The target is a RES domain-containing protein from Gammaproteobacteria.

Target sequence: MTSFRLVDEDYLESAFSGDGARLYGGRWNTPGVAVIYTAQSLSLAQLELLVHLEADDVLRRHWRYFAVEVDSRAILVCESWADLPPDYAAWPAPASTRALGERWIAESVSVGLSVPSAVTPGEHNILLNPAHPGYAAAVVVGAPRPLRLDRRLVKG

Starting nanobody, numbered sequentially along the chain: QVQLVESGGGLVQAGGSLRLSCAASGSTFRDYAMGWYRQAPGKQRDFLAVIQTGGSTNYADSVKGRFTISRDNAKNTAYLQMNSLKVEDTAVYYCAAAPRGTDNPAYWGQGTQVTVSS

The predicted pose of the binder on its target:
């Protein structure tokens, strides 16, 4: 399957290291744990970006996106593996989703985990574990391509 | 955007202590998670510690109990206090910063050398 990841073009070499999430944490990972976040569509990737960044940051940066080919057999659907926490979409991100992601990483359950988006109901993000021994075989990262965000998306 | 400058590295005897500093330029320091990594020659860069905007911390098992990360938002500075240093702690130490969001890259300093002699 194809998933999508947006990055600032100045940081293309580290786009798939998982270090941003390792440092800041994410909805599905505790700080200290490397995770790569991708979205099921490029439109979802843009929405996930916009909910976290200030308008000035978004407009000043030159964005690139990657199409990421992930072996669908290497992707686990979160709901088929574990009970989805009822507060999974809460803001700020709850301890329950971080604990679930921590277990997924610590047990090396799969290369990918399909989790529901807190931003867009019915859509999913694909988490990737870069430390999983199957990662290199299951994940093929495409060449980065320019993304021109429509300025109307960031006006108030 | 943020520029990071590490300082405080140097030569120290085993069992000794060092305190590393990471000065961040820019007004957004308080919004960043701050971290420390190290890289020994010929090895991959290793995560050591992170401190969140609200002050909570996480450590790699290899340094837990010996290293302490802290931050001073008024001075735009993160610190790594390293105690009970061992020869195997010899490396270039890098400060890292991450803004909000999982789609942002980590920002890196240029590194400071720490050498622990036996």
């Amino acid at each position: 399957m194809t998933s999508f990841r947006l990055v600032d073009e100045d940081y293309l070499e580290s786009a798939f290291s998982g270090d941003g999430a390792r440092l800041y944490g994410g909805r599905w990972n505790t700080p200290g744990v490397a995770v790569i976040y991708t979205a099921q569509s490029l439109s979802l990737a843009q929405l996930e970006l916009l909910v976290h960044l200030e308008a000035d940051d978004v407009l000043r940066r030159h964005w690139r996106y990657f199409a990421v080919e992930v072996d669908s057999r290497a992707i686990l659907v979160c709901e088929s593996w574990a009970d989805l926490p009822p507060d999974y979409a809460a803001w700020p991100a709850p301890a329950s989703t971080r604990a679930l992601g921590e277990r997924w990483i610590a047990e090396s359950v799969s290369v990918g985990l399909s989790v529901p988006s807190a931003v867009t109901p019915g859509e999913h993000n694909i988490l990737l574990n870069p430390a999983h021994p199957g990662y290199a075989a299951a994940v093929v990262v495409g060449a980065p391509r320019p993304l021109r965000l429509d300025r109307r998306l960031v006006k108030g | 955007q943020v520029q990071l400058v590490e300082s405080g590295g140097g030569l120290v005897q085993a069992g000794g202590s060092l305190r590393l500093s990471c000065a961040a330029s820019g007004s957004t320091f308080r919004d960043y998670a701050m971290g420390w990594y190290r890289q020994a020659p010929g090895k991959q860069r290793d995560f050591l510690a992170v401190i969140q905007t609200g002050g909570s911390t996480n450590y790699a098992d290899s340094v837990k109990g010996r290293f302490t990360i802290s931050r001073d938002n008024a001075k735009n500075t993160a610190y790594l206090q390293m105690n009970s240093l061992k020869v195997e702690d010899t490396a270039v130490y890098y400060c890292a910063a991450a803004p909000r969001g999982t789609d942002n890259p980590a920002y890196w300093g240029q590194g400071t050398q720490v050498t622990v002699s036996s």

All structures and outcomes here are computed predictions, and none comes from a laboratory measurement.

## Variant 1: R100F

R100, in the binder's CDR3 loop, rests against target Y24. What happens when R100F puts an aromatic ring there?

Predicted binding is greatly reduced, and the starting design remains the current lead. The model cannot place the variant with confidence, so its contacts are unknown. Arginine's reach, flexibility or charge may matter beside this tyrosine.

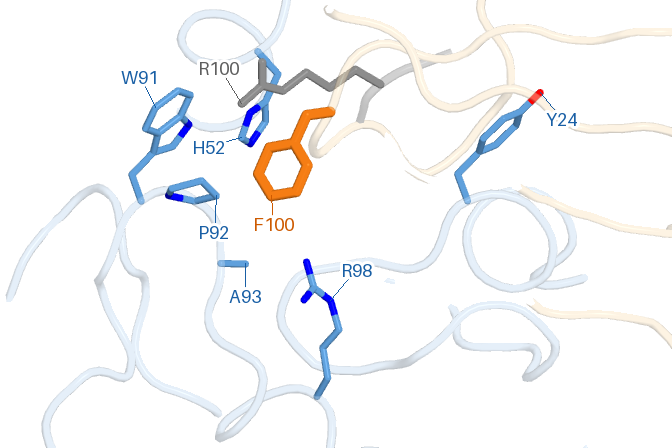
R100F near target Y24, H52 and W91, with the old side chain gray, the new one orange and target residues blue. Here and below, any dashes link polar atoms that lie close in one sampled model; the discussion ignores those that don't recur across predictions.

## Variant 2: N104T

N104 in CDR3 forms a hydrogen bond with target R61. How does N104T fare?

It ranks better and becomes the current lead. The hydrogen bond disappears, and T104 only grazes target G20, L53 and R61, so the contacts do not explain the gain. Threonine's branched side chain may favor a useful loop shape.

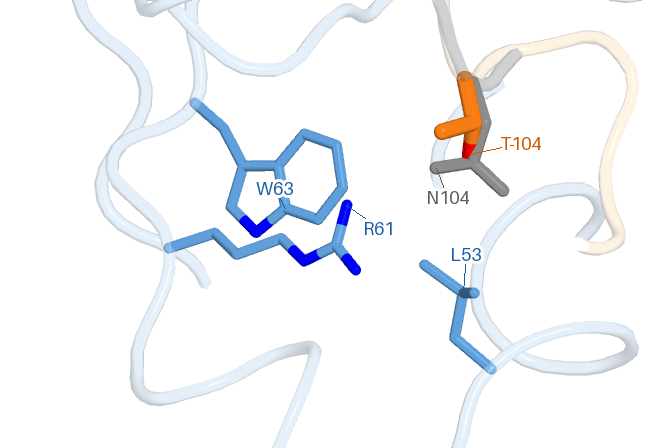
N104T with target L53, R61 and W63.

## Variant 3: G101F

G101 in CDR3 makes faint contact with target Y24 and H52. What does adding a large side chain through G101F do?

By the model, the variant is far less likely to bind, and it is dropped. No reliable complex emerges. The loop may need glycine's backbone freedom, or there may be no room for a ring.

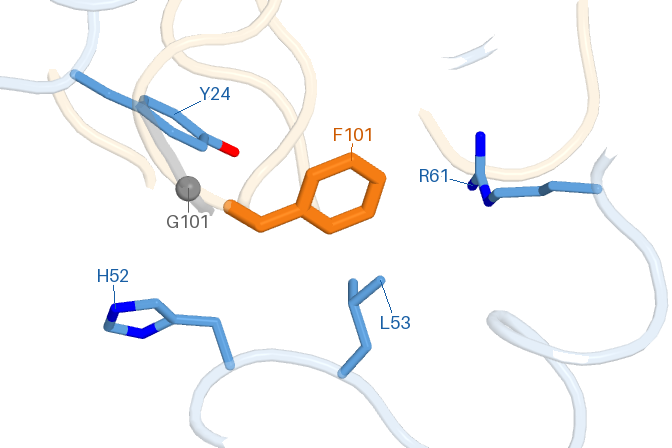
G101F among target Y24, H52, L53 and R61.

## Variant 4: V50F

V50 in CDR2 sits against target L23 and P31. How does this nonpolar patch respond to the larger side chain of V50F?

The variant ranks far worse, so valine stays. Its position on the target is uncertain. Valine probably fills the available space already, and matching a patch's hydrophobic character is of little use if the shape does not fit.

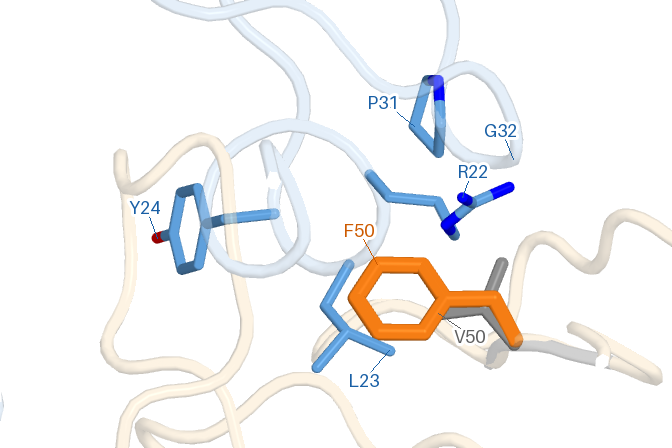
V50F laid onto the earlier design's pose, near target L23 and P31.

## Variant 5: D103E

In the current lead, CDR3 residue D103 lightly brushes target R5, L6, V7 and L49. D103E keeps the charge and adds a methylene group. Does that matter?

The mutation is expected to reduce affinity and is not kept. E103 brushes the same residues and also reaches target E48 and H52. Bringing its carboxylate near the negatively charged E48 could account for the loss.

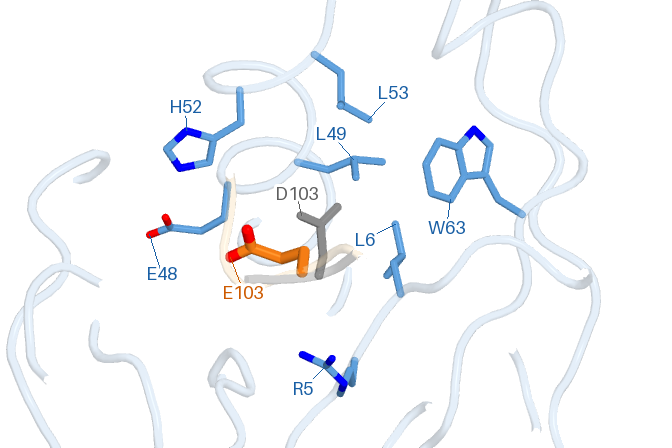
D103E with target R5, E48, L49 and H52.

## Variant 6: D103P

Binder D103 still lies loosely along target R5, L6, V7 and L49. What follows when D103P restricts the backbone there?

Predicted binding falls sharply, and aspartate is retained. The model finds no convincing arrangement for the pair. Proline removes both the charge and the backbone NH while limiting the loop's shapes, and any of these could be responsible.

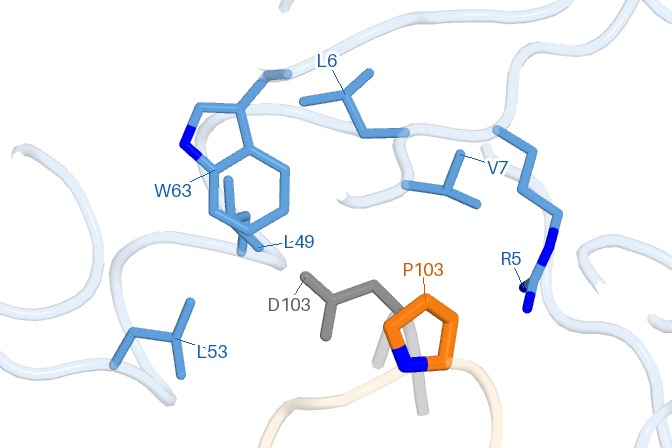
D103P beside target R5, L6, V7 and L49.

## Variant 7: A106V

A106 in CDR3 only just reaches target Y11, D19, G20 and L23. What is the effect of the extra bulk in A106V?

Predicted binding is improved, making N104T/A106V the current lead. V106 settles against target D19 and L23, although binder W108 loses its contact with D19. The added methyl groups seem to fill space that alanine leaves open.

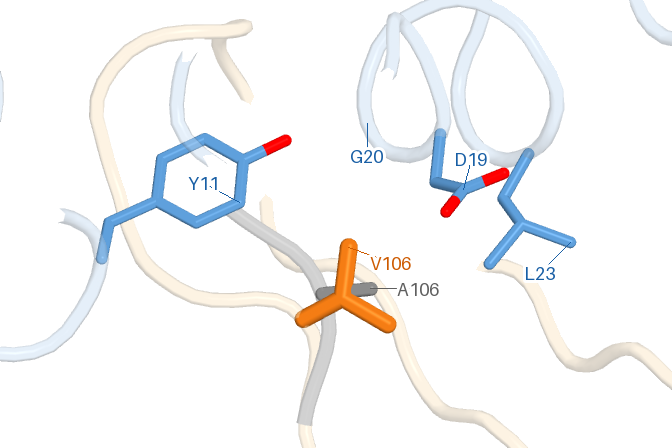
A106V with target Y11, D19, G20 and L23.

## Variant 8: D103P

In the new lead, binder D103 has a backbone-to-backbone hydrogen bond with target D8, leans on target L49 and hydrogen-bonds to target H52. How does D103P fare in this setting?

It ranks far worse and is set aside, with no dependable structure to inspect. Proline cannot donate a backbone hydrogen bond or replace a polar side chain, so it plausibly disrupts these interactions.

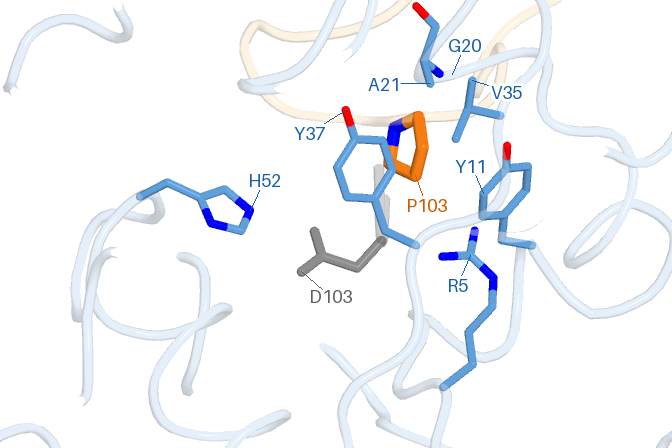
D103P laid onto the earlier design's pose, with target R5, Y11, Y37 and H52.

## Variant 9: R100E

Binder R100 now lies against both Y24 and H52 of the target. What does reversing its charge with R100E do?

The model rates the variant much less likely to bind, and the lead is unchanged. The binding geometry is unresolved. Glutamate, like phenylalanine earlier, lacks the long, positively charged side chain that may suit these aromatic neighbors.

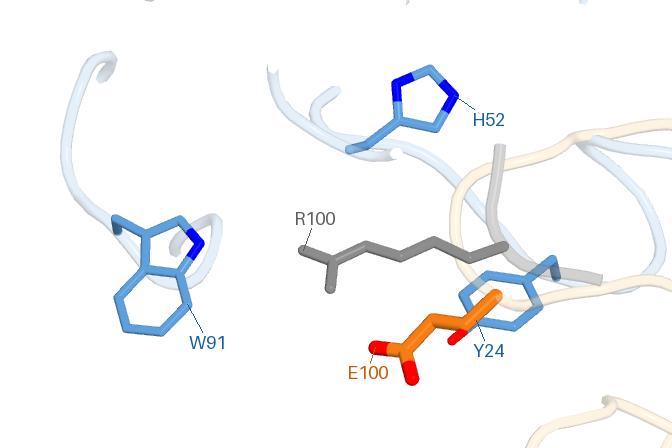
R100E overlaid on the earlier design's pose, near target Y24, H52 and W91.

## Variant 10: G35R

G35, at the end of CDR1, has marginal contact with target L23. How does G35R change the prediction?

A large loss of affinity is expected, so glycine stays. The variant cannot be positioned reliably. A long, charged side chain would probably crowd the area where several binder residues gather around the nonpolar target L23.

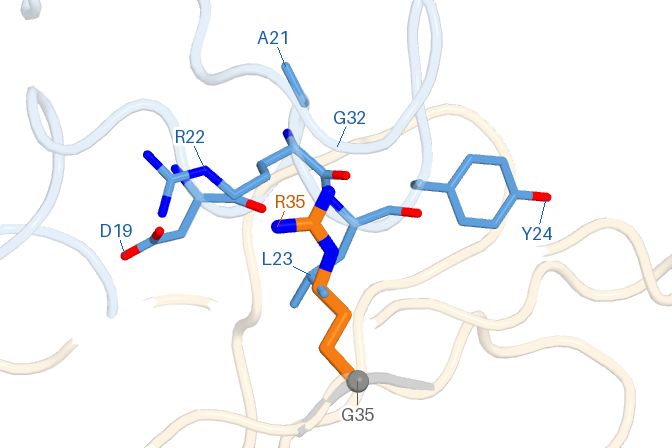
G35R laid onto the earlier design's pose, with target D19, R22, L23 and Y24.

## Variant 11: R30S

R30 in CDR1 has no consistent contact with the target. Does R30S make a difference?

By the model, this variant is more likely to bind, and R30S/N104T/A106V becomes the current lead. S30 has no lasting target contact either, so the interface offers no explanation. An indirect effect through charge or loop shape is possible.

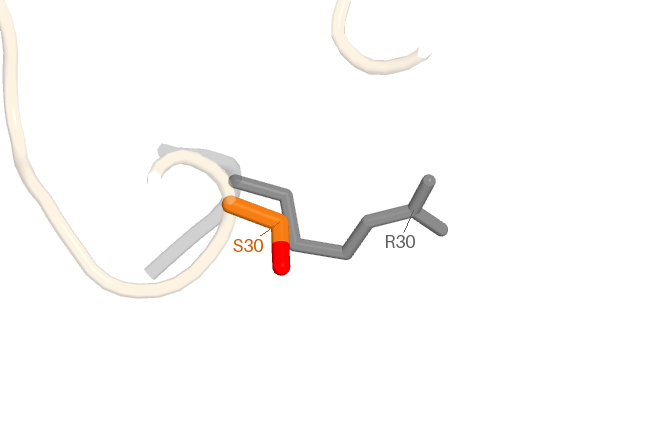
R30S, with no target residue close enough to be drawn.

## Variant 12: R100E

With R30S in place, binder R100 still rests on target Y24 and H52. What does R100E do in this background?

Predicted binding is again greatly reduced, and arginine is kept. The model settles on no trustworthy complex. Since removing the arginine at binder position 30 helps, the need for R100 is probably local and not a matter of overall positive charge.

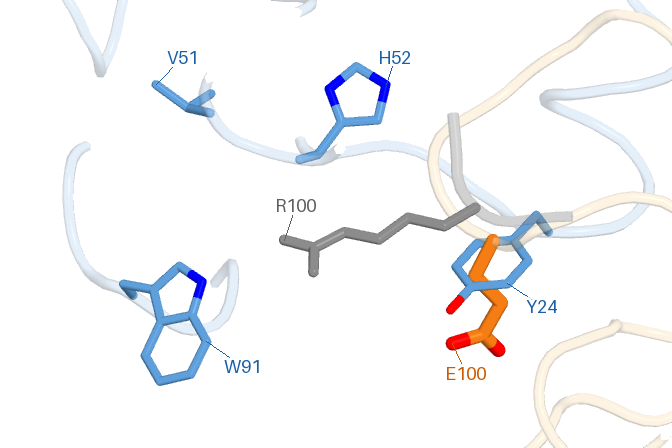
R100E overlaid on the earlier design's pose, with target Y24, V51, H52 and W91.

## Variant 13: Q52R

Q52 in CDR2 hydrogen-bonds to the backbone of target L23 and touches target P31. How does Q52R, with its longer hydrogen-bond donor, compare?

It ranks far worse and is discarded. R52 keeps the P31 contact but bonds to the backbone of target Y24 instead. Binder N58 gains a hydrogen bond to the P31 backbone, and binder Y107 meets target Y11. Meanwhile, binder D103 loses its bonds to target D8 and H52, and binder P105 leaves target D10. The longer residue may shift the whole binder at the expense of CDR3.

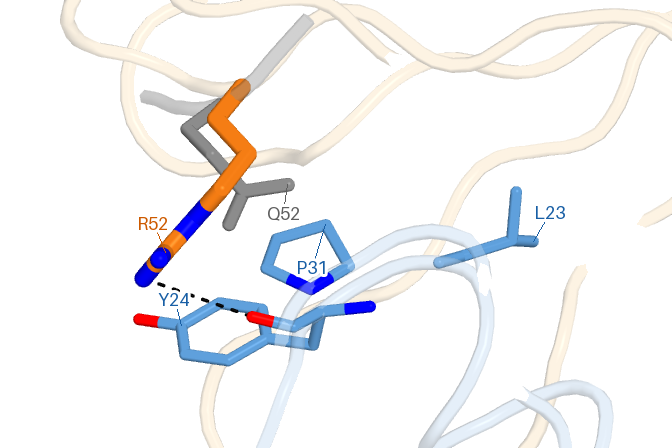
Q52R beside target L23, Y24 and P31.

## Variant 14: D103P

Binder D103 in the current lead retains its hydrogen bonds to target D8 and H52 and its contact with target L49. What comes of D103P alongside R30S?

The mutation is expected to reduce affinity greatly and is not carried forward. This time the contacts can be read: P103 lies against target L6, V7 and L49, without aspartate's hydrogen bonds. Binder T102 loses its backbone bond to target R5 and its contact with target A21, and binder R100 parts from target H52. Binder T104 and Y107 gain contacts with target G20 and Y11, respectively. The new packing apparently cannot replace the loop's polar anchors.

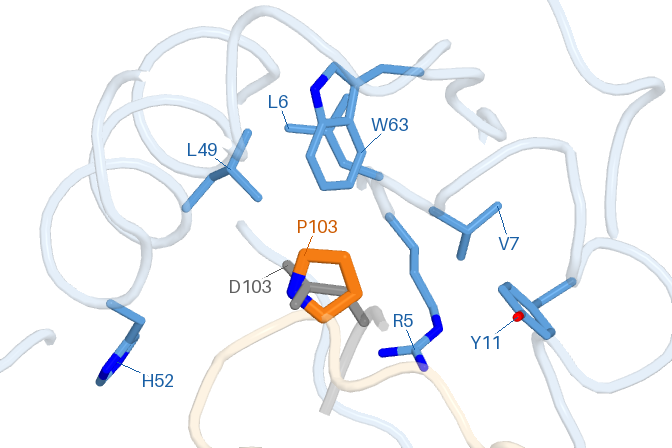
D103P with target R5, L6, V7, L49 and H52.

## Variant 15: A33V

A33 in CDR1 nestles against target L23 and Y24. What does the modest enlargement A33V bring?

The variant is far less likely to bind, by the model, so alanine stays. V33 touches the same residues. Elsewhere, binder Y37 and Y107 gain hydrogen bonds to target R22 and Y11, respectively, and binder D103 forms a salt bridge with target R5. However, binder V50 and Q52 lose target P31, and binder R100 loses target H52. Valine may act as a wedge in an already snug site.

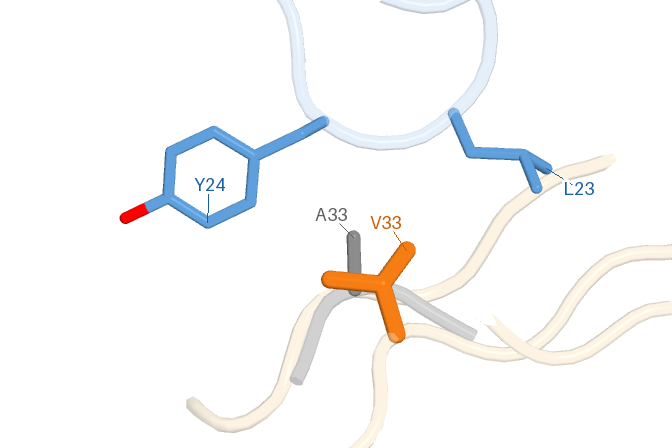
A33V next to target L23 and Y24.

## Variant 16: T102K

T102 in CDR3 bonds through its backbone to target R5 and fits against target A21 and Y37. What is the result of T102K?

Predicted binding drops steeply, leaving the lead as it is. The variant's placement is too uncertain to give contacts. Lysine may be too long for this spot, and it would bring a positive charge close to target R5.

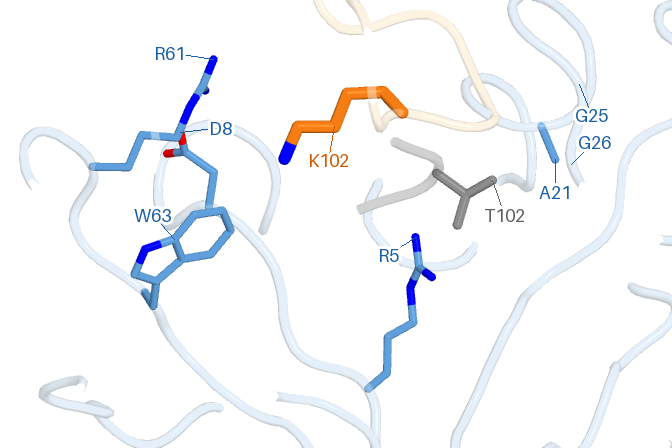
T102K laid onto the earlier design's pose, near target R5, D8 and A21.

## Variant 17: A98V

A98 in CDR3 presses on target L23. How does A98V affect the design?

It ranks far worse and is not adopted. No well-defined complex is predicted. Like binder A33, this alanine already meets L23 closely, so added bulk probably causes crowding. The same substitution at binder position 106 starts from a looser fit.

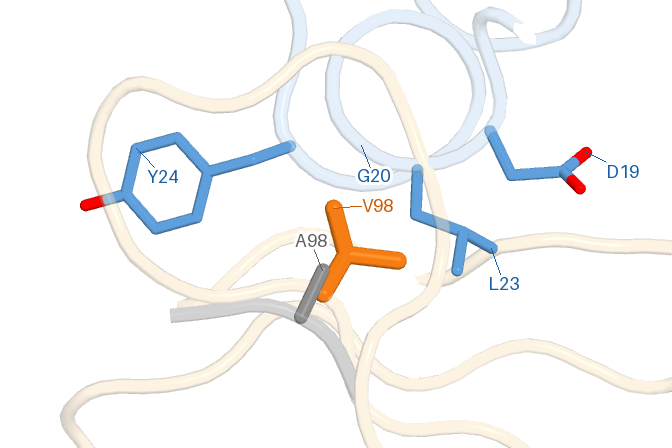
A98V overlaid on the earlier design's pose, with target D19, G20, L23 and Y24.

## The final design and what the predictions favor

The best design is R30S/N104T/A106V, which ranks far better than the starting nanobody and has a confidently predicted interface.

Final sequence: QVQLVESGGGLVQAGGSLRLSCAASGSTFSDYAMGWYRQAPGKQRDFLAVIQTGGSTNYADSVKGRFTISRDNAKNTAYLQMNSLKVEDTAVYYCAAAPRGTDTPVYWGQGTQVTVSS

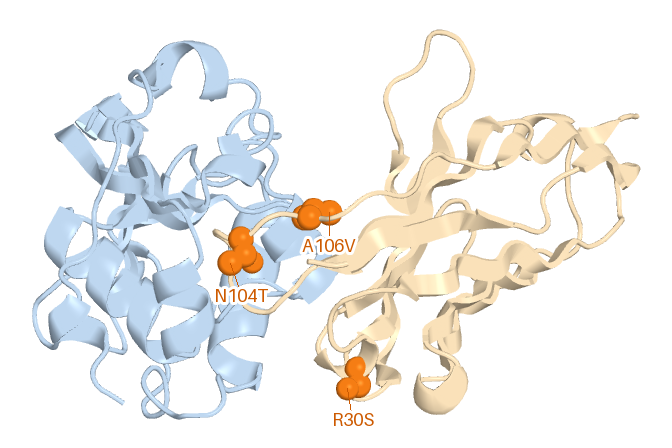
The final complex, with the target pale blue, the binder pale orange and side chains that differ from the start as orange spheres.

The predictions favor a close fit around target L23, supplied by binder A33, Y37, V50, A98 and V106, with Q52 bonding to its backbone. Binder V50, Q52 and N58 cover target P31. In the binder's framework, Y37 hydrogen-bonds to target D19, and F47 meets target R22 and G32.

In CDR3, they favor arginine at 100 against target Y24 and H52, glycine at 101, threonine at 102 with its backbone bonded to target R5, and aspartate at 103 bonded to target D8 and H52. Binder P105 lies against target D8, D10 and Y11. Compact branched residues suit the positions on either side: threonine at 104 by target L53 and R61, and valine at 106 by target Y11, D19 and L23. Away from the interface, serine is preferred to arginine at binder position 30.

The predictions argue against enlarging binder positions 33, 35, 50, 52, 98, 101 and 102, replacing R100 with an aromatic or acidic residue, and putting proline or glutamate at 103. Among the mutations tried, extra bulk is favored only at 106, where a small addition tightens a loose contact.